Reading a Nanobody Interface, One Mutation at a Time

A tyrosine stands at the edge of this site, where a strand meets a loop carrying a proline, a phenylalanine and two lysines. It offers a binder both an aromatic face and a polar hydroxyl. The target is a macro domain-containing protein, and the sequence used may be one domain of it. Macro domains are best known for recognizing ADP-ribose.

Target sequence: MSRIRIEKISITDAGTDCIVNAANSELVGGSGVCGAIFNAAGWDQLQKACDAIGHCDTGSAVITPAFKLNAKYIIHAVGPVWHGGHRHEPQLLYSCYQASLKLAEENGCHSIAFPLISAGIYGYPKDQAWRKALQACNDYLEKHPDSDLDIVFAVLDPVILQMGKDELQKQMK

The binder is a nanobody, a single antibody domain that grips mainly through three loops, CDR1 to CDR3. Numbering runs sequentially along each chain, so it does not follow antibody numbering schemes.

Starting binder: QVQLQESGGGLVQAGGSLRLSCAASGSIESLDFVTWYRQAPGKQREWVATMLSGKLLIYASSVEGRFTLSRDNAKNTVYLQMNSLKPEDTAVYYCNLLLRNGGYWGQGTQVTVSS

Backbone model:
């Protein structure tokens, strides 16, 4: 029974309790998924909340109100920049997924939507990013059998989407 | 564990005022966000205002200048003073408290603004 779904939707339209931003460590509004989330939530409002927190280490996550975004919370997860895989990037990517799932659970969320963290401008190879993302989510659910958290990956790019669906199908075998 | 109780809703004529209260019981830690949302029938929940760490106040553009957040630390209560009310402000108002170790919601208080 899969509690993990991959959907062709904008993350800002996911309708989940939590929306995960692919954040930088300075918690500053950017481009791509981050920019879409900041625009939907209200750029100035979300930036003020992020500035009050100040910083989030790579491999970690922090939580803010969602403001205008249709969710209860935004979780700002900081994935690694890809430098070839020998600077702990796999462990850091795993860690930011785990931190995000823990924050969602601790704050009473029953659903969470992720982008494919670090796979855009941060350059993490997409196939490896998918394997790590799904590993982290499966490990969390296995370790927390009483969790009712539903996990959605929100992906618009059709190539990235199909890669994720293929990877999810392999793990279900 | 924190419990939240909203109060202060009611029926008021356009142009009138109400003060909503969000009273918290139990332990409250620093670095919290207190947020008011509202939801009219058949509509999505709308963000109204947020107090960050008890001193930074942020308002939605639709209420800025008319609504004011304040806090009474002795009573562990956040207030939303609503002035110059419009029929468009009619909704159930919810208080949310986001702490480092958990988020809490109240049950809501109805505000009805008649024309």
């Amino acid at each position: 029974m899969s509690r993990i779904r991959i959907e062709k939707i904008s993350i800002t339209d996911a309708g989940t309790d939590c929306i995960v931003n692919a954040a930088n460590s300075e918690l500053v509004g950017g481009s791509g998924v981050c920019g879409a989330i900041f625009n939907a939530a209200g750029w100035d409002q979300l930036q003020k909340a992020c500035d009050a927190i100040g910083h989030c280490d790579t491999g970690s996550a922090v939580i803010t109100p969602a403001f205008k975004l249709n969710a209860k919370y935004i979780i700002h997860a900081v994935g690694p920049v890809w430098h070839g895989g020998h600077r702990h990037e796999p462990q850091l990517l795993y860690s930011c997924y785990q931190a995000s799932l823990k924050l969602a659970e601790e704050n009473g969320c029953h659903s969470i939507a992720f982008p494919l963290i670090s796979a855009g401008i941060y350059g993490y190879p997409k196939d490896q990013a998918w394997r790590k993302a799904l590993q982290a989510c499966n490990d969390y659910l296995e370790k927390h059998p009483d969790s009712d958290l539903d996990i959605v990956f929100a992906v618009l790019d059709p190539v990235i989407l199909q890669m994720g669906k293929d990877e999810l199908q392999k793990q279900m075998k | 564990q924190v419990q939240l109780q909203e109060s202060g809703g009611g029926l008021v004529q356009a142009g009138g005022s109400l003060r909503l209260s969000c009273a918290a019981s139990g332990s409250i830690e620093s670095l919290d966000f207190v947020t008011w949302y509202r939801q009219a029938p058949g509509k999505q929940r709308e963000w109204v205002a947020t107090m960050l760490s008890g001193k930074l106040l942020i308002y939605a553009s639709s209420v800025e200048g008319r609504f004011t957040l304040s806090r009474d630390n002795a009573k562990n209560t956040v207030y939303l003073q609503m002035n110059s009310l419009k029929p468009e402000d009619t909704a159930v108002y919810y208080c949310n408290l986001l702490l480092r170790n958990g988020g809490y919601w109240g049950q809501g208080t109805q505000v009805t603004v008649s024309s």

The tyrosine is the target's Tyr73. In the starting model, the binder's CDR3 reaches it through Asn96, which hydrogen-bonds to it, and Leu98, which packs against it. CDR1 and CDR2 cover the target's helix residues Gln45, Lys48 and Ala49, along with Pro65 and Phe67 in the loop.

Structures and outcomes alike are computed, not measured: they are model predictions, with binding judged from how the model rates the interface. Each candidate carries one mutation on the parent, meaning the best design so far. A candidate predicted to bind better becomes the new parent; otherwise the parent stays.

Which direction does binding move with p.Asn96Gln, in CDR3?
Result: Upward, by a large predicted margin, and Gln96 joins the parent. Asn96 hydrogen-bonds to the target's Tyr73. Gln96 packs on that tyrosine instead, and its side chain hydrogen-bonds to the backbone of Lys72. The binder's Tyr37 also gains a side-chain bond to the backbone of Phe67. The longer amide probably helps by reaching the loop's backbone while staying uncharged.

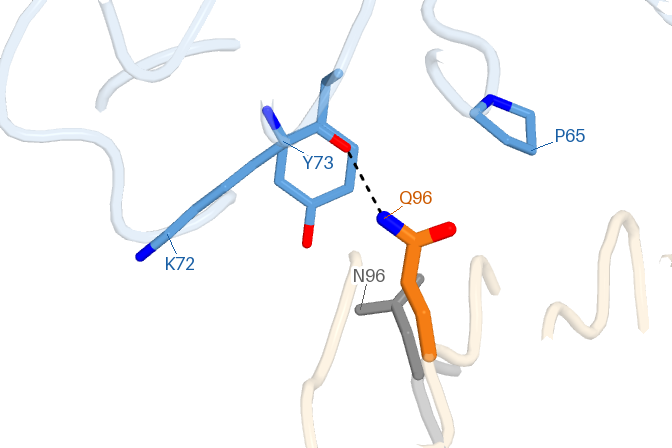
Close-up of p.Asn96Gln with the target's Pro65, Lys72 and Tyr73; the old side chain is gray, the new one orange and the target's residues blue. The close-ups each come from a single predicted structure, whose polar contacts are dashed; only those that persist from model to model count as bonds in the text.

I'm tempted to drop p.Leu98Phe, also in CDR3, from the panel. Would that mean missing a better binder?
Result: No, drop it; predicted binding declines sharply, and the parent keeps Leu98. Leucine packs on the target's Thr64, Pro65 and Tyr73. Phenylalanine keeps Tyr73 but trades the other two for Ile63 and Asn107, and Tyr37 loses its bond to the backbone of Phe67. The larger aromatic ring is probably a poorer fit here than leucine.

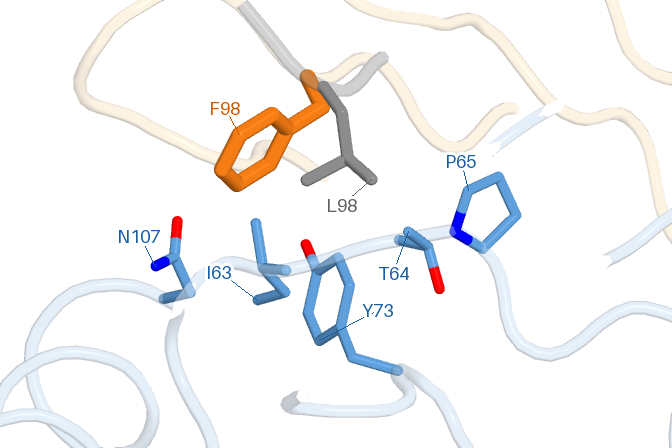
Close-up of p.Leu98Phe with the target's Ile63, Thr64, Pro65, Tyr73 and Asn107.

True or false: p.Gly103Trp, near the end of CDR3, strengthens binding to the target.
Result: False; predicted binding gets much weaker, and Gly103 stays. Glycine has no side chain, but its backbone hydrogen-bonds to the target's Asn107. The model finds no trustworthy placement for the tryptophan, so there are no new contacts to explain the loss. Sheer bulk is a plausible cause.

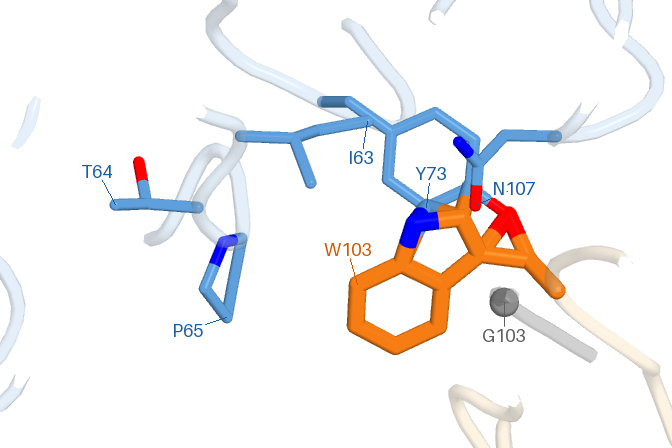
Close-up of p.Gly103Trp with the target's Ile63, Thr64, Pro65, Tyr73 and Asn107.

Does the p.Leu98Glu variant hold on to the target more tightly?
Result: Seemingly not; its predicted grip loosens greatly, and the parent is unchanged. Leu98 packs on Thr64, Pro65 and Tyr73 of the target, while the glutamate cannot be placed with confidence. A likely reason is that a charged side chain is a poor substitute for a greasy one in a packing role.

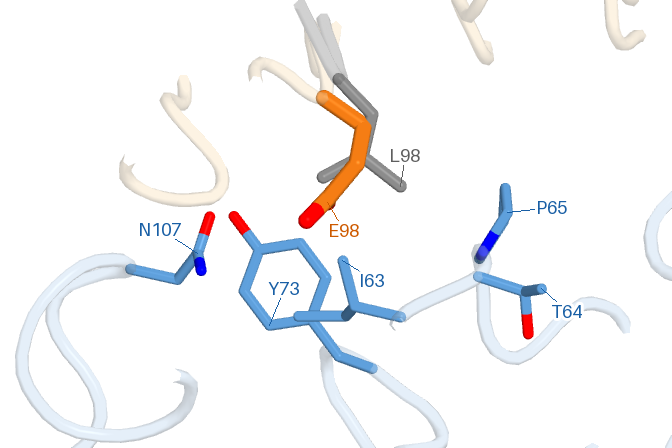
Close-up of p.Leu98Glu, laid onto the earlier design's pose, with the target's Ile63, Thr64, Pro65, Tyr73 and Asn107.

What's the effect of p.Leu98Pro on binding to the target?
Result: Negative, with a large predicted loss, so Leu98 remains. Proline is nonpolar, as leucine is, but smaller, and the model again gives no reliable position for the new side chain. Being nonpolar is apparently not enough at this position; the size and shape of leucine seem to matter too.

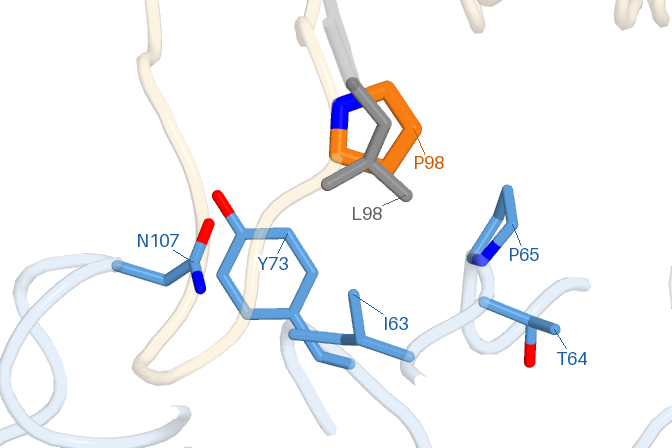
Close-up of p.Leu98Pro, laid onto the earlier design's pose, with the target's Ile63, Thr64, Pro65, Tyr73 and Asn107.

Rate p.Thr35Val, in CDR1, as positive, negative, or null for affinity.
Result: Negative, most likely, and strongly so in the prediction; Thr35 stays. Threonine only grazes the target's Pro65, whereas valine packs on it. Elsewhere, though, the binder's Phe33 loses its packing on Ala49 and Ile53, and Tyr37 loses its bond to the backbone of Phe67. Those losses may outweigh one added nonpolar contact.

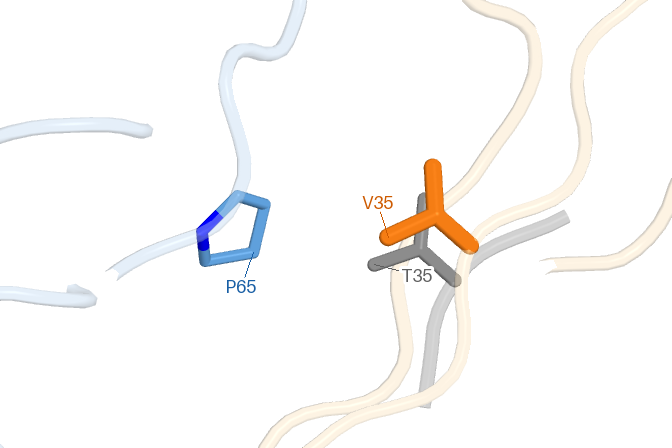
Close-up of p.Thr35Val with the target's Pro65.

Which direction does binding move with p.Leu52Ile, in CDR2?
Result: Upward, by a clear predicted step, and Ile52 enters the parent beside Gln96. Leu52 packs on the target's Lys48 and Ala49; Ile52 is listed against Lys48 alone. The contacts therefore don't explain the gain. What can be said is that the two side chains are equally nonpolar and differ only in shape.

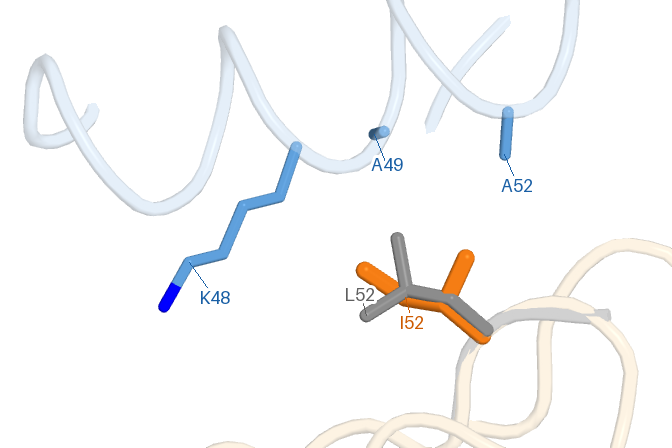
Close-up of p.Leu52Ile with the target's Lys48, Ala49 and Ala52.

I'm tempted to drop p.Tyr104Arg, in CDR3, from the panel. Would that mean missing a better binder?
Result: No, it is predicted to bind about the same, and the parent keeps Tyr104. Both the tyrosine and the arginine make only slight contact with the target's Tyr73. With so little interaction before or after, a flat result is unsurprising, even for a change from an aromatic to a charged side chain.

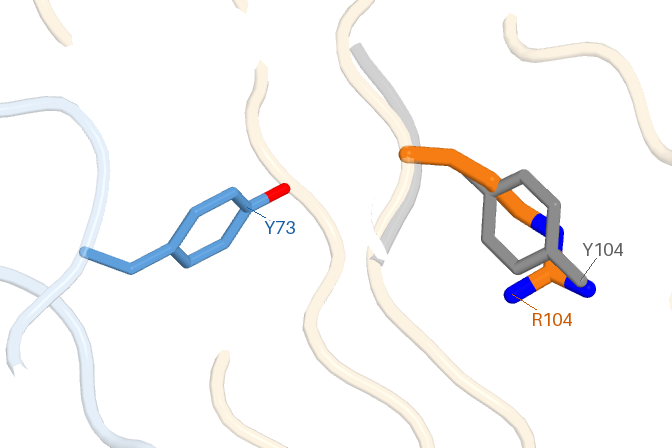
Close-up of p.Tyr104Arg with the target's Tyr73.

True or false: p.Gly102Arg, in CDR3, strengthens binding to the target.
Result: True, predicted binding improves clearly, and Arg102 joins Gln96 and Ile52 in the parent. Gly102 lightly touches the target's Asn107; Arg102 lightly touches Asn107 and Glu106. Nearby, Asn101 gains packing on Ile63 and a side-chain bond to its backbone, and Tyr37 gains one to the backbone of Ala66. Positive charge near the acidic Glu106 probably helps.

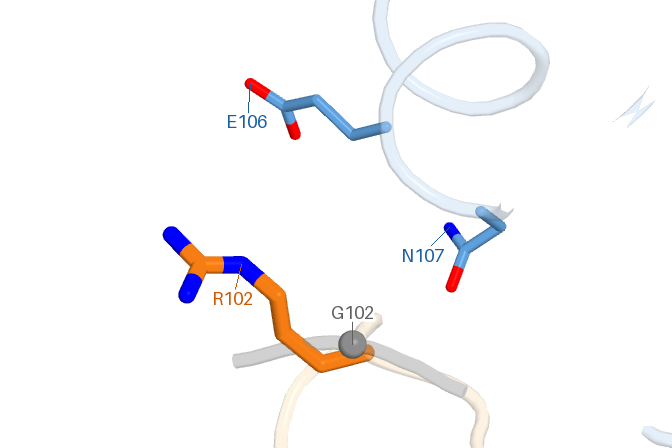
Close-up of p.Gly102Arg with the target's Glu106 and Asn107.

Does the p.Asn101Asp variant, in CDR3, hold on to the target more tightly?
Result: Seemingly not; its predicted grip stays similar, and Asn101 is kept. The asparagine side chain bonds to the backbone of the target's Ile63 and packs on Ile63 and Leu103. Aspartate keeps only the Leu103 packing and puts a negative charge near Glu106, which is also negative. The backbone bond to Asn107 survives. The contacts suggest a loss, so they don't explain the flat result.

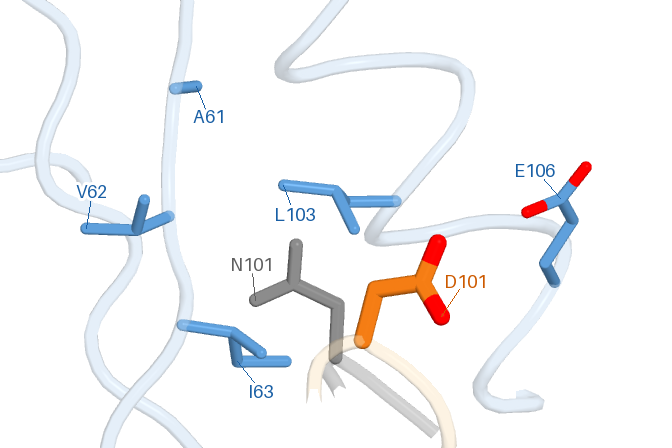
Close-up of p.Asn101Asp with the target's Ala61, Val62, Ile63, Leu103 and Glu106.

What's the effect of p.Arg102Lys on binding to the target?
Result: Neutral, by prediction, so Arg102 stays. Arginine and lysine both make light contact with the target's Glu106 and Asn107. Both are long and positively charged, which probably explains why one can stand in for the other.

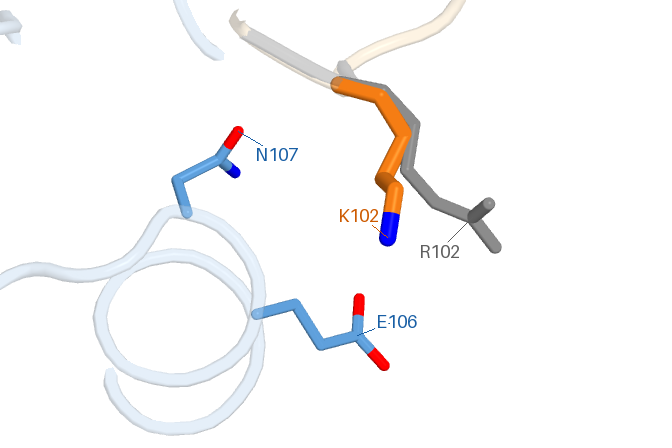
Close-up of p.Arg102Lys with the target's Glu106 and Asn107.

Rate p.Gly103Trp, now tried on the newer parent, as positive, negative, or null for affinity.
Result: Negative, most likely, with a large predicted loss; Gly103 stays. This time the tryptophan is placed, packing on the target's Tyr73 and Asn107 while the backbone bond to Asn107 holds. But the side chains of Tyr37 and Gln96 lose their bonds to the backbones of Phe67 and Lys72. The bulky ring may gain its own contacts at the expense of its neighbors'.

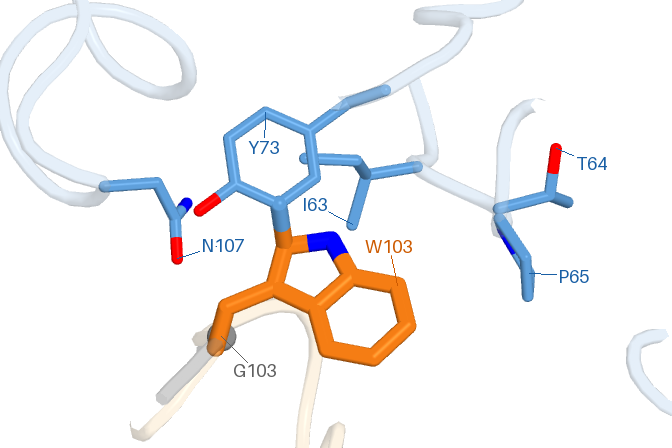
Close-up of p.Gly103Trp on the newer parent with the target's Ile63, Thr64, Pro65, Tyr73 and Asn107.

Which direction does binding move with p.Phe33Asn, in CDR1?
Result: Nowhere; it stays flat in the prediction, and the parent keeps Phe33. The phenylalanine packs on the target's Ala49, Ile53, Thr64 and Pro65, and the asparagine makes no steady contact at all. Meanwhile, Arg102 packs on Glu106 and forms a salt bridge with it. That new charge pairing may offset the lost packing.

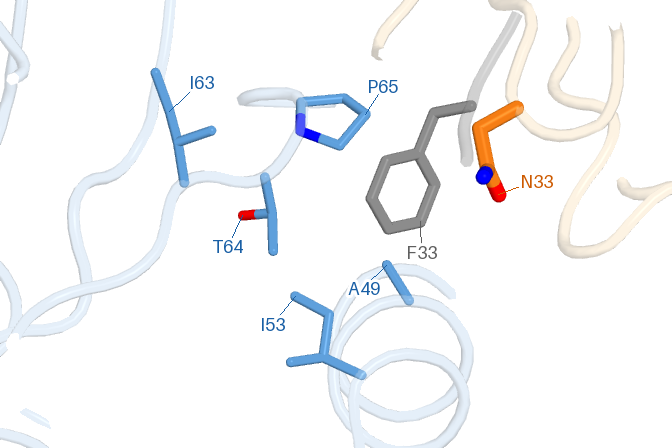
Close-up of p.Phe33Asn with the target's Ala49, Ile53, Ile63, Thr64 and Pro65.

I'm tempted to drop p.Gln96Lys from the panel. Would that mean missing a better binder?
Result: No, drop it; predicted binding falls steeply, and Gln96 stays. Lysine gives up glutamine's bond to the backbone of the target's Lys72 and only skims Lys72 and Tyr73. Tyr37 loses its bonds to the backbones of Ala66 and Phe67, and the binder's Arg45 loses one to the backbone of Ala71. Replacing a neutral amide with a positive charge beside Lys72 is probably unfavorable.

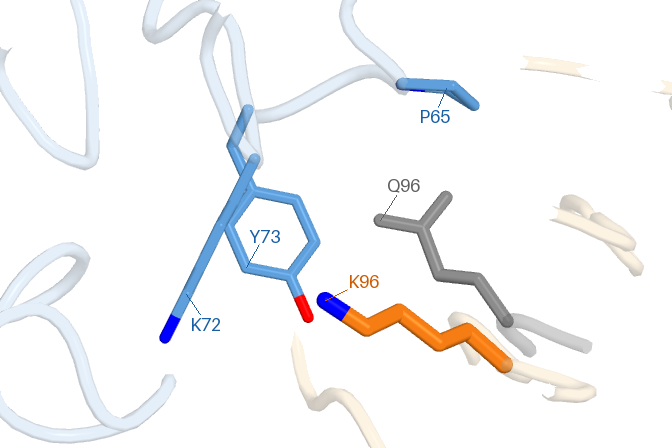
Close-up of p.Gln96Lys with the target's Pro65, Lys72 and Tyr73.

True or false: p.Gln96Asp strengthens binding to the target.
Result: False; predicted binding gets much weaker, and the parent holds. Aspartate packs on and hydrogen-bonds to the target's Tyr73, and Arg102 gains a salt bridge with Glu106. Even so, the bond to the backbone of Lys72 is gone, as it is with lysine, and Tyr37 and Trp105 lose bonds to the backbone of Phe67 and to Tyr73. Since both charges fail here, the neutral amide's backbone bond is the likelier key.

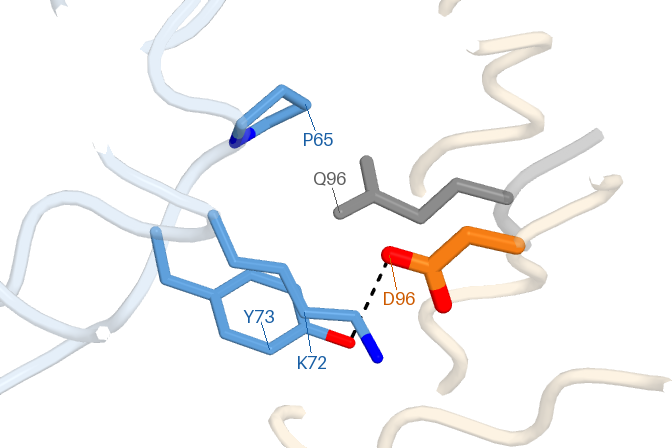
Close-up of p.Gln96Asp with the target's Pro65, Lys72 and Tyr73.

Does the p.Asn101Met variant hold on to the target more tightly?
Result: Seemingly not; its predicted grip stays similar, and Asn101 remains. Methionine packs on the target's Val62 and Ile63 but loses the side-chain bond to the backbone of Ile63 and the packing on Leu103. The backbone bond to Asn107 persists, as it does with aspartate, which may be why position 101 tolerates such different side chains.

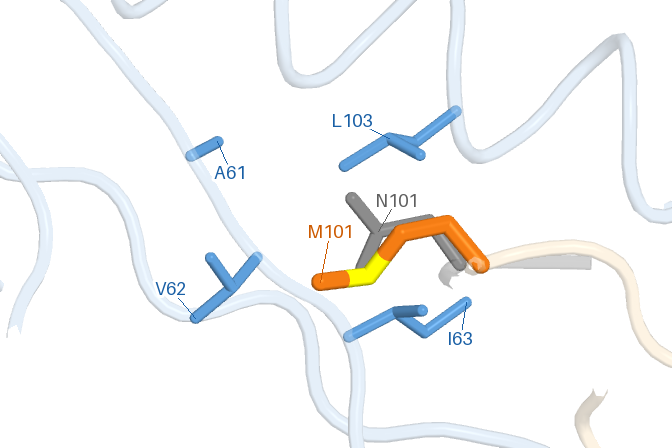
Close-up of p.Asn101Met with the target's Ala61, Val62, Ile63 and Leu103.

The overall best design is the parent carrying p.Asn96Gln + p.Leu52Ile + p.Gly102Arg. It is predicted to bind far better than the starting nanobody, and its modelled interface is confident.

Final binder: QVQLQESGGGLVQAGGSLRLSCAASGSIESLDFVTWYRQAPGKQREWVATMISGKLLIYASSVEGRFTLSRDNAKNTVYLQMNSLKPEDTAVYYCQLLLRNRGYWGQGTQVTVSS

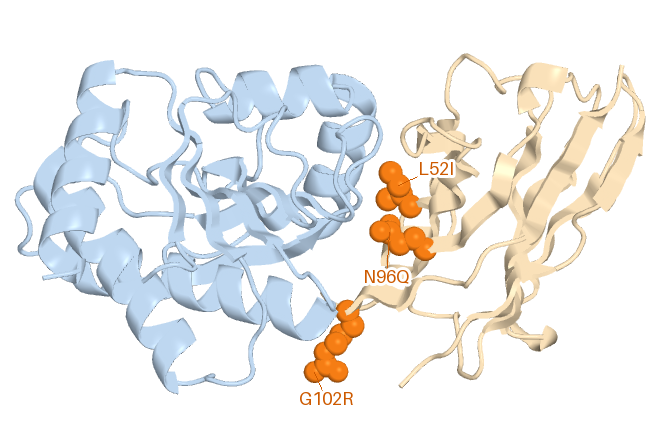
The whole final complex, with the target pale blue, the binder pale orange, and the side chains that differ from the start shown as orange spheres.

What does this target want from a binder? The predictions favor a CDR3 that fits closely around Tyr73 and the neighboring loop. Position 96 wants a neutral amide long enough to bond to the backbone of Lys72: glutamine is favored over asparagine, and lysine and aspartate both do badly. Position 98 wants leucine, packed on Thr64, Pro65 and Tyr73; a larger ring, a charge and a proline all cost heavily. Position 103 wants glycine, since tryptophan fails on two different parents.

Around that core, position 102 favors a long, positive side chain near Glu106, with arginine and lysine about equal. Position 52 favors isoleucine over leucine, for reasons the contacts leave open. Position 35 is best left as threonine rather than valine. Positions 33, 101 and 104 look tolerant of the changes tried, so they are reasonable places to adjust other properties. Above all, the predictions advise against bulk at 103, charge at 96 or 98, and judging a mutation by its own new contacts while ignoring what its neighbors lose.